Notes on a minibinder for an HxlR-type helix-turn-helix protein

The target is an HTH hxlR-type domain-containing protein from Bacteroidota, possibly a single domain of it.

Target sequence: MSTKIKEHSSNAHNLRVLADHCQVNEVLKSIGPRWKMQILFCISKEVYQFSRLKKVFPSISDQILGKRLCELVKENLTVKNEIPDTVPLQYKYEVTAKGMALLEIVQQLHLWGLKDWNINR

The site is largely helical. It includes hydrophobic side chains, a loop bearing an arginine and a tryptophan, and a nearby glutamine. The binder has 71 residues and meets the site mainly through helices 1 and 3.

Starting binder: SESPFMKFWNRLFEKIDEAERVLAETDDPREREREIARIIREMAREFAGPRGRSFLERILANMLIAAVREQ

Computed backbone of the complex, before any changes:
């Protein structure tokens, strides 16, 4: 897909920039990265340590997992806390109220979008 | 065993992996564009009814853009 911006039409470019920055589009950009929503979901189900997440997602690299966890913290979807009495020191991630609200939204979008989808429950 | 949430997202990323292979194997930009558009439409048709299809296409496009940028 071409991403060229037509440089000769500044009004059209400005409208596209504004549309790209609408709140819904920013949410879609936030939820799209590989692993990100799956990791958030796992943390909400008490899989909240780096090492345990690696086991759930065996193909994820340490670099990408660390990046996703950092993004989740920066976006206030999770918080990172020390686990006391661990050697070496271990951390756990906990989903914030904002993170839980996002997961609920994403789950409702999933169900709405897949009403014709044959989901075997 | 696997939750419906996880099944849905895993299936989406299987399709994103297919699209990434097309991008890696297709040098002609115009052919690449056509193949990516086809894959996105097929994925949206497979996973969503007519009401949700355009929204899922937007999600899939954002997922693919993110995947390409991290290559």
């Amino acid at each position: 897909m071409s991403t060229k911006i037509k440089e000769h039409s500044s009004n059209a470019h400005n409208l596209r920039v504004l549309a790209d920055h609408c709140q819904v589009n920013e949410v879609l950009k936030s939820i799209g990265p590989r692993w990100k929503m799956q990791i958030l979901f796992c943390i909400s189900k008490e899989v909240y340590q780096f090492s345990r997440l690696k086991k759930v997602f065996p193909s994820i690299s340490d670099q990408i997992l660390g990046k996703r966890l950092c993004e989740l913290v920066k976006e206030n979807l999770t918080v990172k806390n020390e686990i006391p009495d661990t050697v070496p020191l271990q951390y756990k991630y906990e989903v914030t109220a904002k993170g839980m609200a996002l997961l609920e939204i994403v789950q409702q979008l999933h169900l709405w979008g897949l009403k014709d989808w044959n989901i075997n429950r | 065993s696997e939750s419906p949430f996880m099944k849905f997202w895993n299936r989406l990323f299987e399709k994103i992996d297919e699209a990434e292979r097309v991008l890696a194997e297709t040098d002609d930009p115009r052919e690449r564009e056509r193949e990516i558009a086809r894959i996105i439409r097929e994925m949206a048709r497979e996973f969503a009814g007519p009401r949700g299809r355009s929204f899922l296409e937007r999600i899939l496009a954002n997922m693919l853009i993110a995947a390409v940028r991290e290559q």

All binding effects here are estimated from computed structures, and none has been tested experimentally. Each mutant is made from the running best, initially the starting binder, and every swap is in the binder.

Mutant 1. F13→N + A67→G + E70→G. In helix 1, F13 rests against target R34. In helix 3, A67 has no steady contact, while E70 forms salt bridges with target K67 and R68 but lies near the like-charged target E71. Once these swaps are made, the binder is predicted to grip far more tightly. The pose shifts, and N13 keeps the packing while hydrogen bonding to target Q38 and the backbone of target W35. G67 grazes the target, and the G70 backbone bonds to target R68. Binder W9, I16 and F55 gain contacts, while S3 and F8 lose some packing. The new hydrogen bonds plausibly help, though no swap is isolated. All three carry forward.

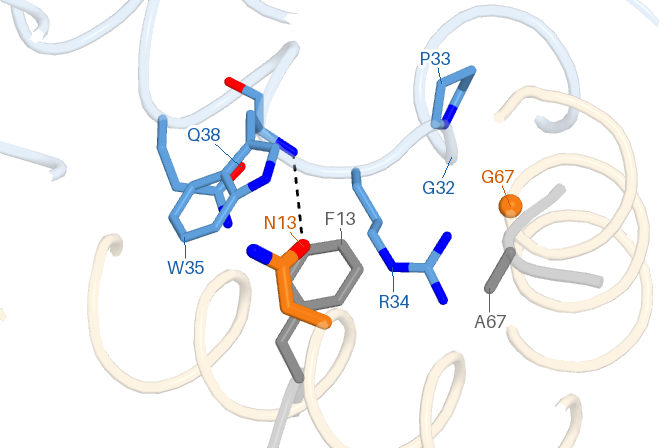
F13→N and A67→G beside target G32, P33, R34, W35 and Q38, with old side chains gray, new ones orange and target residues blue. Each close-up shows one of several predicted models, with close polar atoms joined by dashes; some don't hold up in repeat predictions, and the text doesn't count them.

Mutant 2. L12→H + N62→T. L12 in helix 1 only brushes target G32, and N62 in helix 3 lies against target L28. As a variant of the running best, this is a much stronger predicted binder. H12 hydrogen bonds to the backbone of target G32, and T62 stays on target L28. Histidine may anchor helix 1, and threonine's methyl group may suit a leucine neighbor, but their contributions cannot be separated. This mutant becomes the running best.

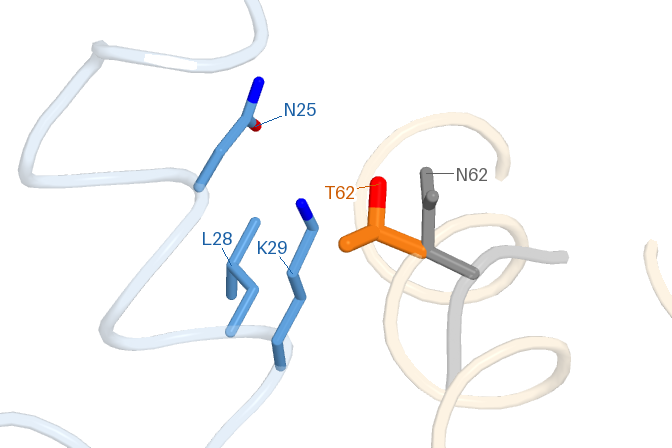
N62→T beside target N25, L28 and K29.

Mutant 3. N13→D + I16→L + F55→V. N13 bonds to target W35 and Q38 and, like I16, leans on target R34. F55 in helix 3 covers target L109 and W112. In the model, this variant associates far less readily than the running best. No reliable pose emerges, so its contacts are unknown. Aspartate lacks asparagine's side-chain hydrogen bond donor, which could undo the polar pairing at position 13.

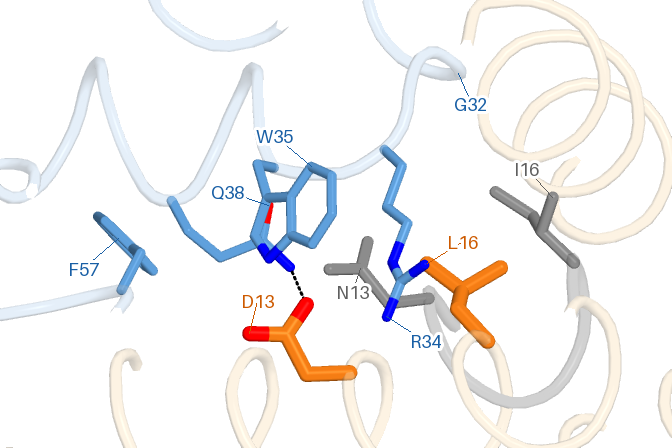
N13→D and I16→L with target G32, R34, W35, Q38 and F57.

Mutant 4. G52→A + F55→V. Both sit in helix 3, where G52 has no lasting contact and F55 meets target L109 and W112. The pair seems to leave predicted affinity intact. A52 and V55 both touch target W112, but valine does not reach target L109. Either the ring is dispensable or alanine compensates, and suspicion in mutant 3 moves toward its other swaps. The running best stays.

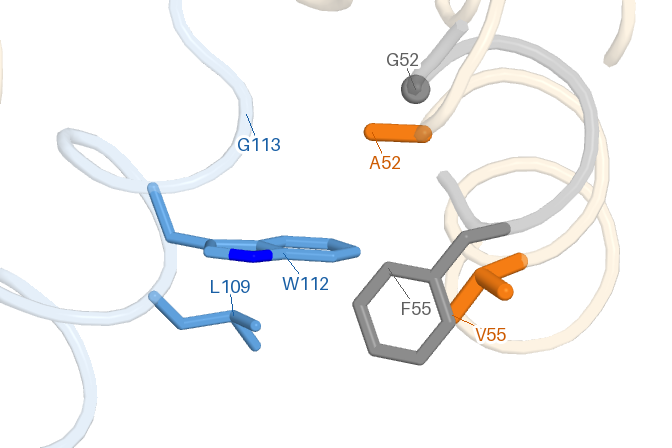
F55→V and G52→A near target L109, W112 and G113.

Mutant 5. I16→L + M63→L. I16 rests on target R34, and M63 in helix 3 spans target L28, I31 and G32. With both leucines in place, the binder is expected to hold on far more loosely. L16 still meets target R34, but L63 loses target G32, and binder N13 trades its packing on that arginine for a backbone hydrogen bond. Branched leucine may fit less well than flexible methionine, although I16→L, shared with mutant 3, is also suspect.

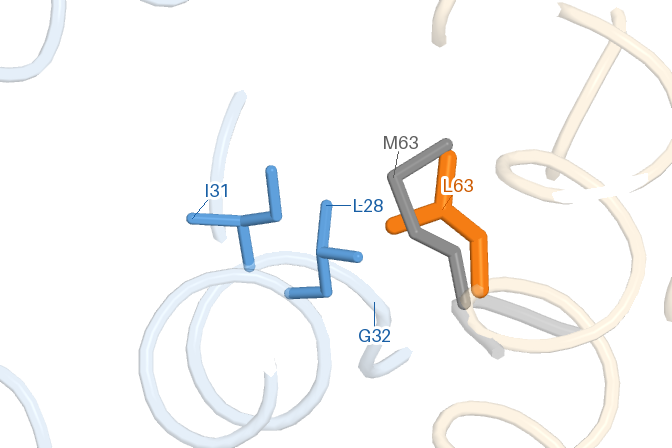
M63→L beside target L28, I31 and G32.

Mutant 6. P50→H + T62→F + R69→Q. Of these helix 3 residues, only T62 has a steady partner, target L28. The mutant is computed to be a much weaker binder than the running best. F62 reaches target N25 as well as L28, H50 and Q69 make no steady contact, and the backbone of binder Q71 bonds to target R34. These added contacts do not explain the loss.

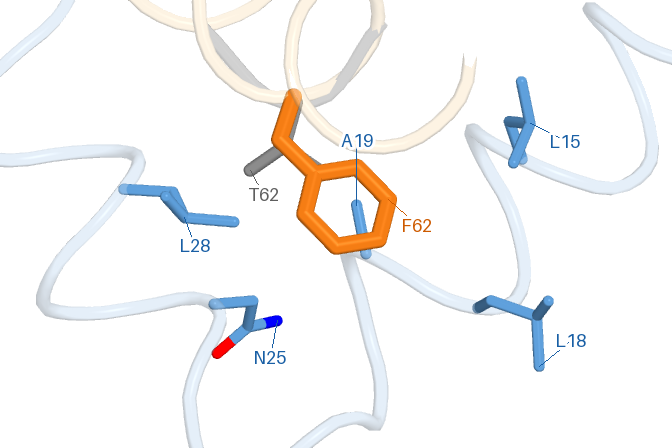
T62→F near target L15, L18, A19, N25 and L28, with the old binder overlaid on the new pose.

Mutant 7. I40→L + A48→G. I40 in helix 2 has no stable target contact, and A48 in a loop skims target G113 and L114. The modeled variant associates less readily than the running best. Contacts at both positions are unchanged, and the backbone of binder Q71 again bonds to target R34. The cost may lie within the binder, through altered packing or a floppier loop.

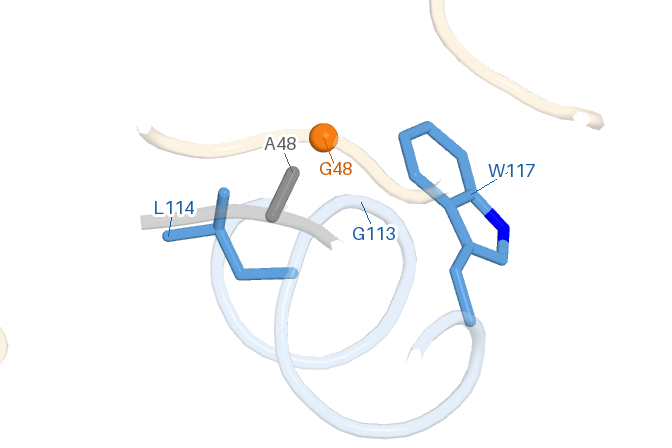
A48→G near target G113, L114 and W117.

Mutant 8. F55→V + I65→E. F55 lies on target L109 and W112, while I65, also in helix 3, has no regular partner. Predicted affinity appears about unchanged. V55 keeps only target W112, E65 finds no partner, and binder F8 loses target H110. Valine is now tolerated without A52, suggesting that position 55 does not need an aromatic ring. Neither swap is kept.

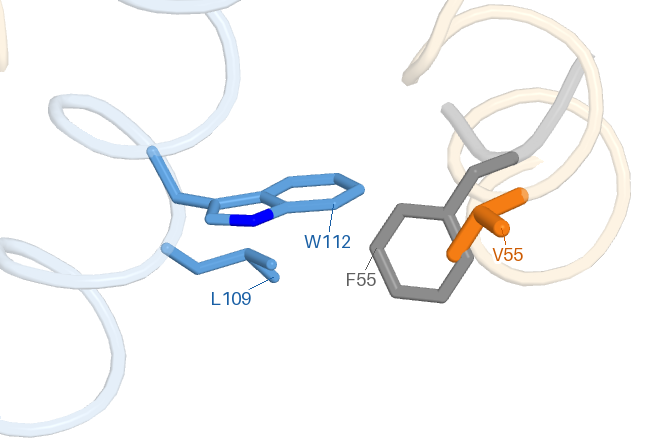
F55→V beside target L109 and W112.

Mutant 9. E20→D + R51→K + M63→Q. E20 in helix 1 forms a salt bridge with target R34. R51 in helix 3 brushes target D116, W117 and N118, and M63 covers target L28, I31 and G32. Once these swaps are made, the predicted grip is far looser, and the model cannot place the binder with confidence. Shorter aspartate may reach the arginine poorly, and glutamine would bring a polar amide onto a hydrophobic patch.

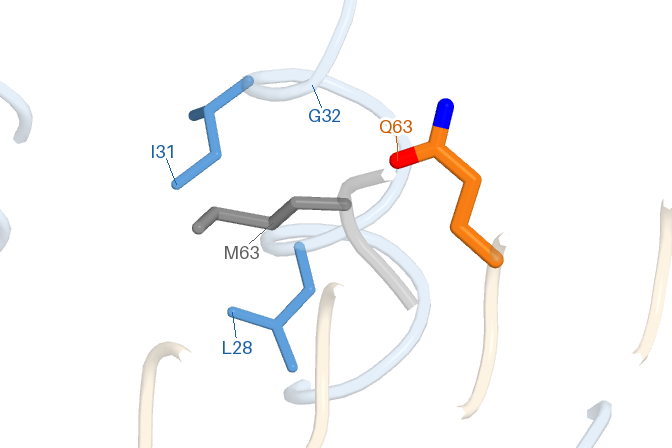
M63→Q with target L28, I31 and G32, the variant overlaid on the earlier pose.

Mutant 10. W9→V + I59→W + M63→F. W9 in helix 1 nests among target I31, M37, Q38 and V106. In helix 3, I59 touches target L28 and L109, and M63 touches target L28, I31 and G32. This variant is a far weaker predicted binder, with no dependable pose. All three positions stay hydrophobic, so shape is the likelier problem: valine could leave a cavity while the new rings crowd helix 3.

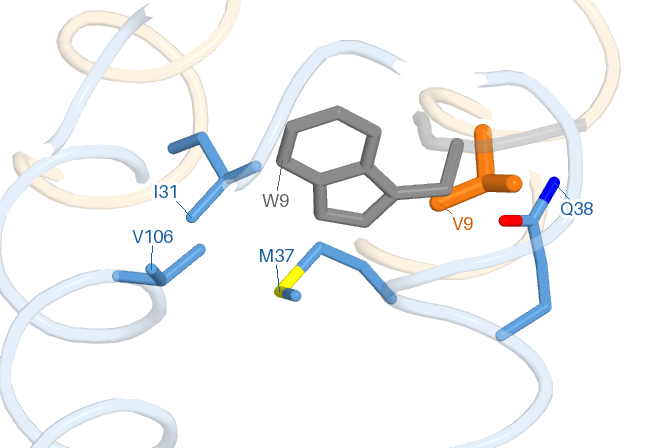
W9→V with target I31, M37, Q38 and V106, the variant placed in the earlier pose.

Mutant 11. P4→L + I65→E. P4, at the start of helix 1, grazes target H110, and I65 has no steady contact. The variant is modeled to associate about as readily as the running best. L4 settles against target H110 and L114, while E65 remains unpaired. Extra packing at this edge apparently adds little, and the swaps are not carried forward.

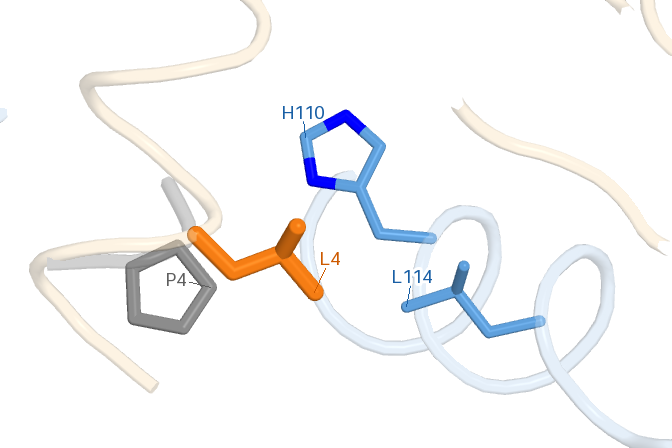
P4→L beside target H110 and L114.

Mutant 12. P4→F + N13→S + T62→E. P4 lightly touches target H110, N13 engages target R34, W35 and Q38, and T62 meets target L28. The combination seems to diminish predicted affinity sharply, and no trustworthy pose results. Serine may be too short to reproduce asparagine's hydrogen bonds, and glutamate would put a charge beside leucine. The bulky F4 cannot be cleared of blame either.

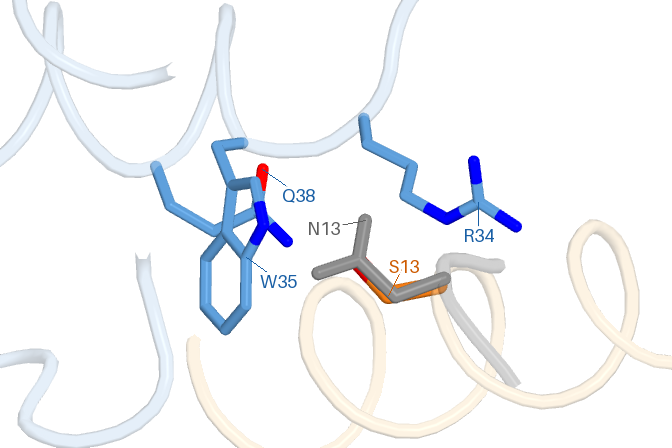
N13→S with target R34, W35 and Q38, the variant overlaid on the earlier pose.

Mutant 13. S3→W + F5→V + I16→Q. S3, in the opening loop, skims target F41. F5 in helix 1 sits among target M37, F41, L103 and V106, and I16 rests on target R34. After these swaps, the binder is expected to grip far more loosely. W3 takes over much of the F5 patch and bonds to target Q107, while V5 meets target Q107 and H110. Q16 keeps target R34 and bonds to the backbone of target G32. However, binder M6, F8 and N10 lose contact with target F57, H110 and Q38, respectively, suggesting that helix 1 is less well seated.

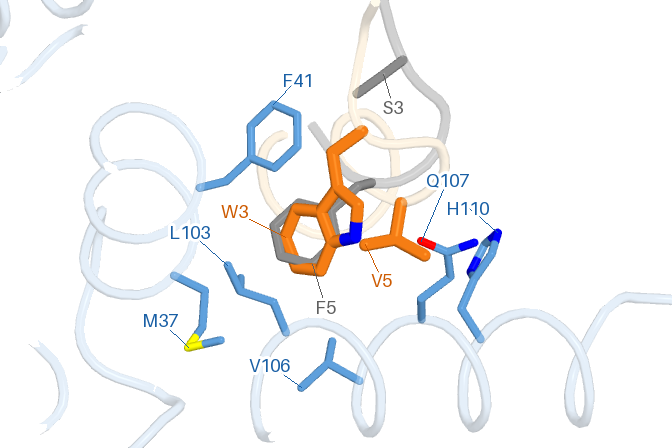
F5→V and S3→W among target M37, F41, L103, V106, Q107 and H110.

Mutant 14. D17→L + E20→Q. Both helix 1 acids form salt bridges with target R34. As a variant of the running best, this is a much weaker binder by prediction, and its placement is uncertain. Both swaps remove negative charge next to the same arginine, which suggests that charge pairing matters there. Whether one acid would suffice is unresolved.

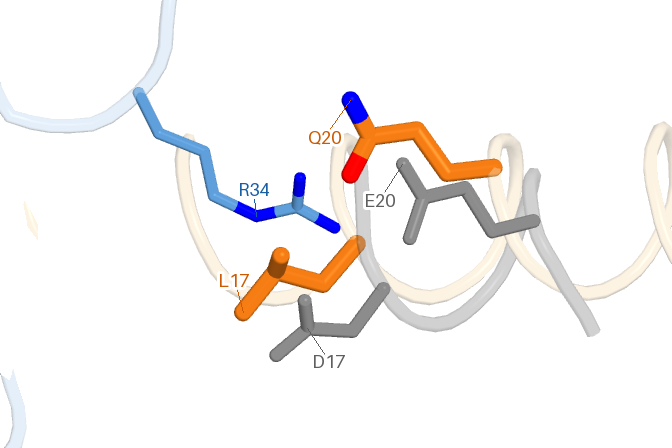
E20→Q and D17→L with target R34, the variant placed in the earlier pose.

Mutant 15. F5→M + F47→L + Q71→G. F5 contacts target M37, F41, L103 and V106, F47 in helix 2 leans on target H110, and the backbone of terminal Q71 bonds to target K67. The variant is computed to associate far less readily. M5 touches only target F41 and Q107, L47 merely grazes the surface, and the G71 backbone bonds to target R34 instead. Lost aromatic packing is a likely cause, consistent with mutant 13.

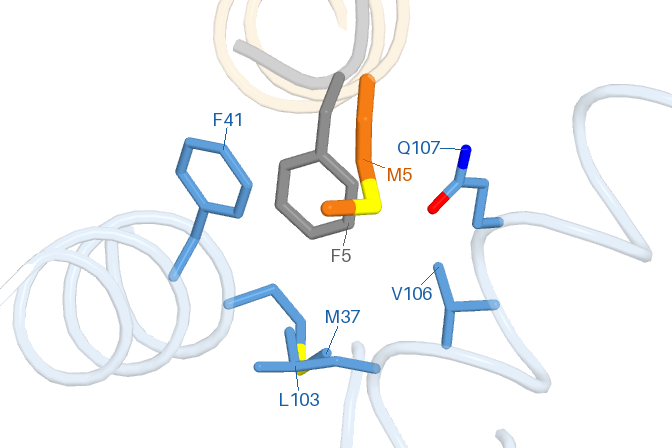
F5→M among target M37, F41, L103, V106 and Q107.

Mutant 16. M6→V + F8→N + W9→V. Along helix 1, M6 touches target Q38, F41 and F57, F8 touches target H110, and W9 touches target I31, M37, Q38 and V106. These swaps appear to cut predicted affinity heavily, leaving no convincing pose. Smaller side chains probably strip away much of the hydrophobic face, and valine and asparagine are also relatively poor helix formers.

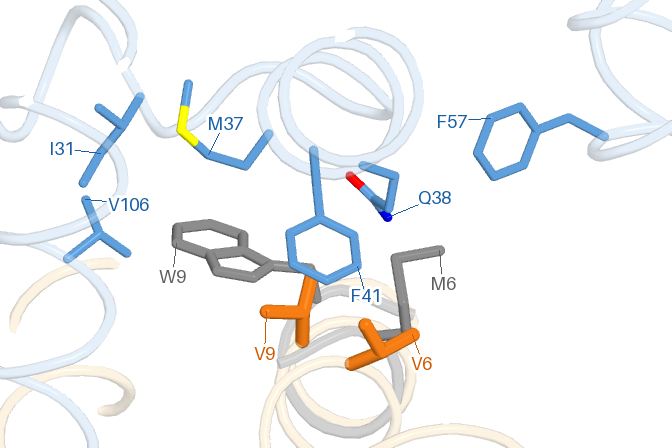
W9→V and M6→V with target I31, M37, Q38, F41, F57 and V106, the variant overlaid on the earlier pose.

Mutant 17. F8→W + I59→F. F8 rests on target H110, and I59 bridges target L28 and L109. Once both are enlarged, the modeled grip is far looser. W8 has no steady contact and F59 keeps only target L28, although binder F47 picks up target L109 and the backbone of binder Q71 bonds to target R34. The larger rings may not fit these spaces, in line with I59→W in mutant 10.

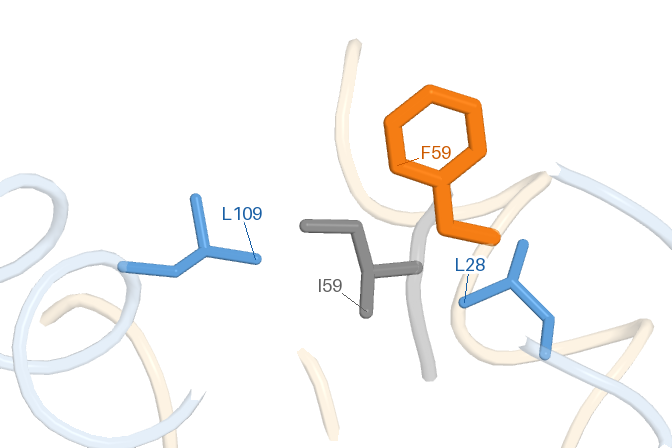
I59→F beside target L28 and L109.

Mutant 18. M6→F + N10→Q. M6 lies against target Q38, F41 and F57, and N10, a helical turn away, hydrogen bonds to target Q38. This mutant is predicted to be a much weaker binder. F6 adds target C42 to the old contacts, but Q10 only brushes target W35 and Q38. Binder W9 also loses its backbone bond to target Q38, and binder F5 loses target L103. Disturbed hydrogen bonding probably outweighs the added packing.

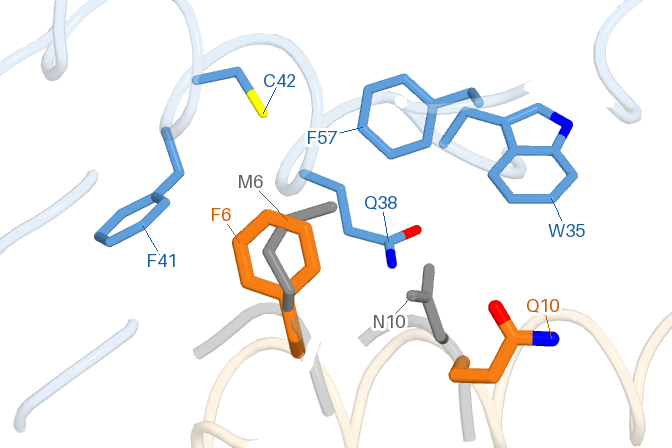
M6→F and N10→Q near target W35, Q38, F41, C42 and F57.

Mutant 19. N10→L + E20→I + R51→Y. N10 bonds to target Q38, E20 pairs with target R34, and R51 skims target D116, W117 and N118. The variant is expected to associate far less readily, and the model settles on no reliable pose. Leucine and isoleucine side chains cannot supply the hydrogen bond or the salt bridge, which may account for the drop.

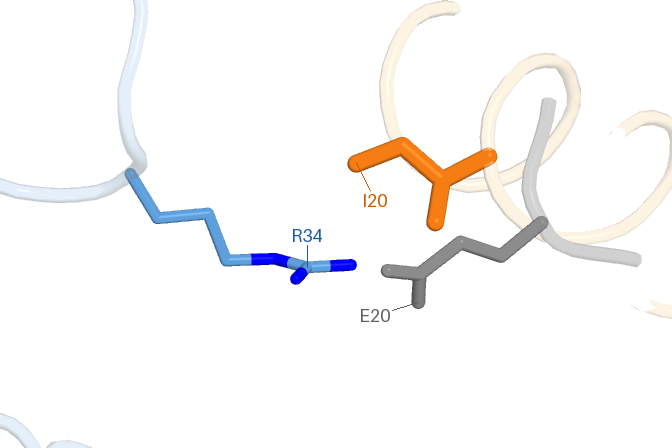
E20→I with target R34, the variant placed in the earlier pose.

The overall best is mutant 2, carrying L12→H + F13→N + N62→T + A67→G + E70→G relative to the start. It is predicted to bind far better than the starting binder, and its interface is modeled with confidence.

Final binder: SESPFMKFWNRHNEKIDEAERVLAETDDPREREREIARIIREMAREFAGPRGRSFLERILATMLIAGVRGQ

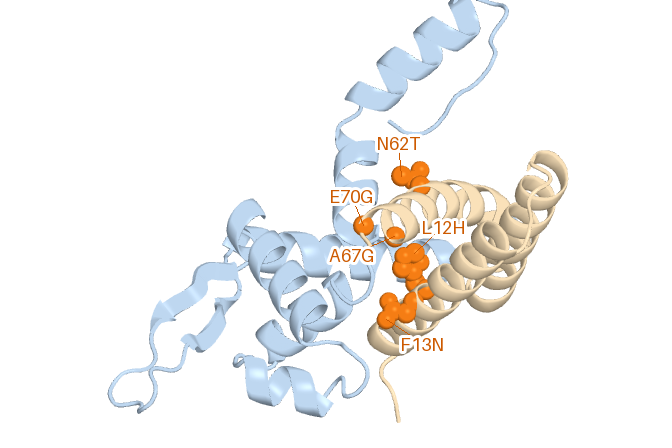
The whole final complex, with the target pale blue, the binder pale orange and side chains that differ from the start as orange spheres.

Because every mutant combines swaps, preferences at single positions are inferences. The predictions favor a helix 1 that begins with large hydrophobic side chains: binder F5, M6 and W9 covering the target surface around M37, F41 and V106. Polar partners follow, with binder N10 and N13 bonding to target Q38, and binder H12 and N13 bonding to the target backbone at G32 and W35. Binder I16 and the acids D17 and E20 then surround target R34.

On helix 3, the predictions favor medium-sized, mostly nonpolar side chains, with binder I59, T62 and M63 gathered around target L28. Binder F8 and F47 add aromatic packing on target H110, and the backbone of binder G70 and Q71 bonds to target K67. Binder positions 4, 52, 55 and 65 appear to allow some variation. The predictions argue against shrinking binder F5 or W9, putting rings at 59, 62 or 63, neutralizing the acids beside target R34, or giving up hydrogen bonds to target Q38 for extra bulk.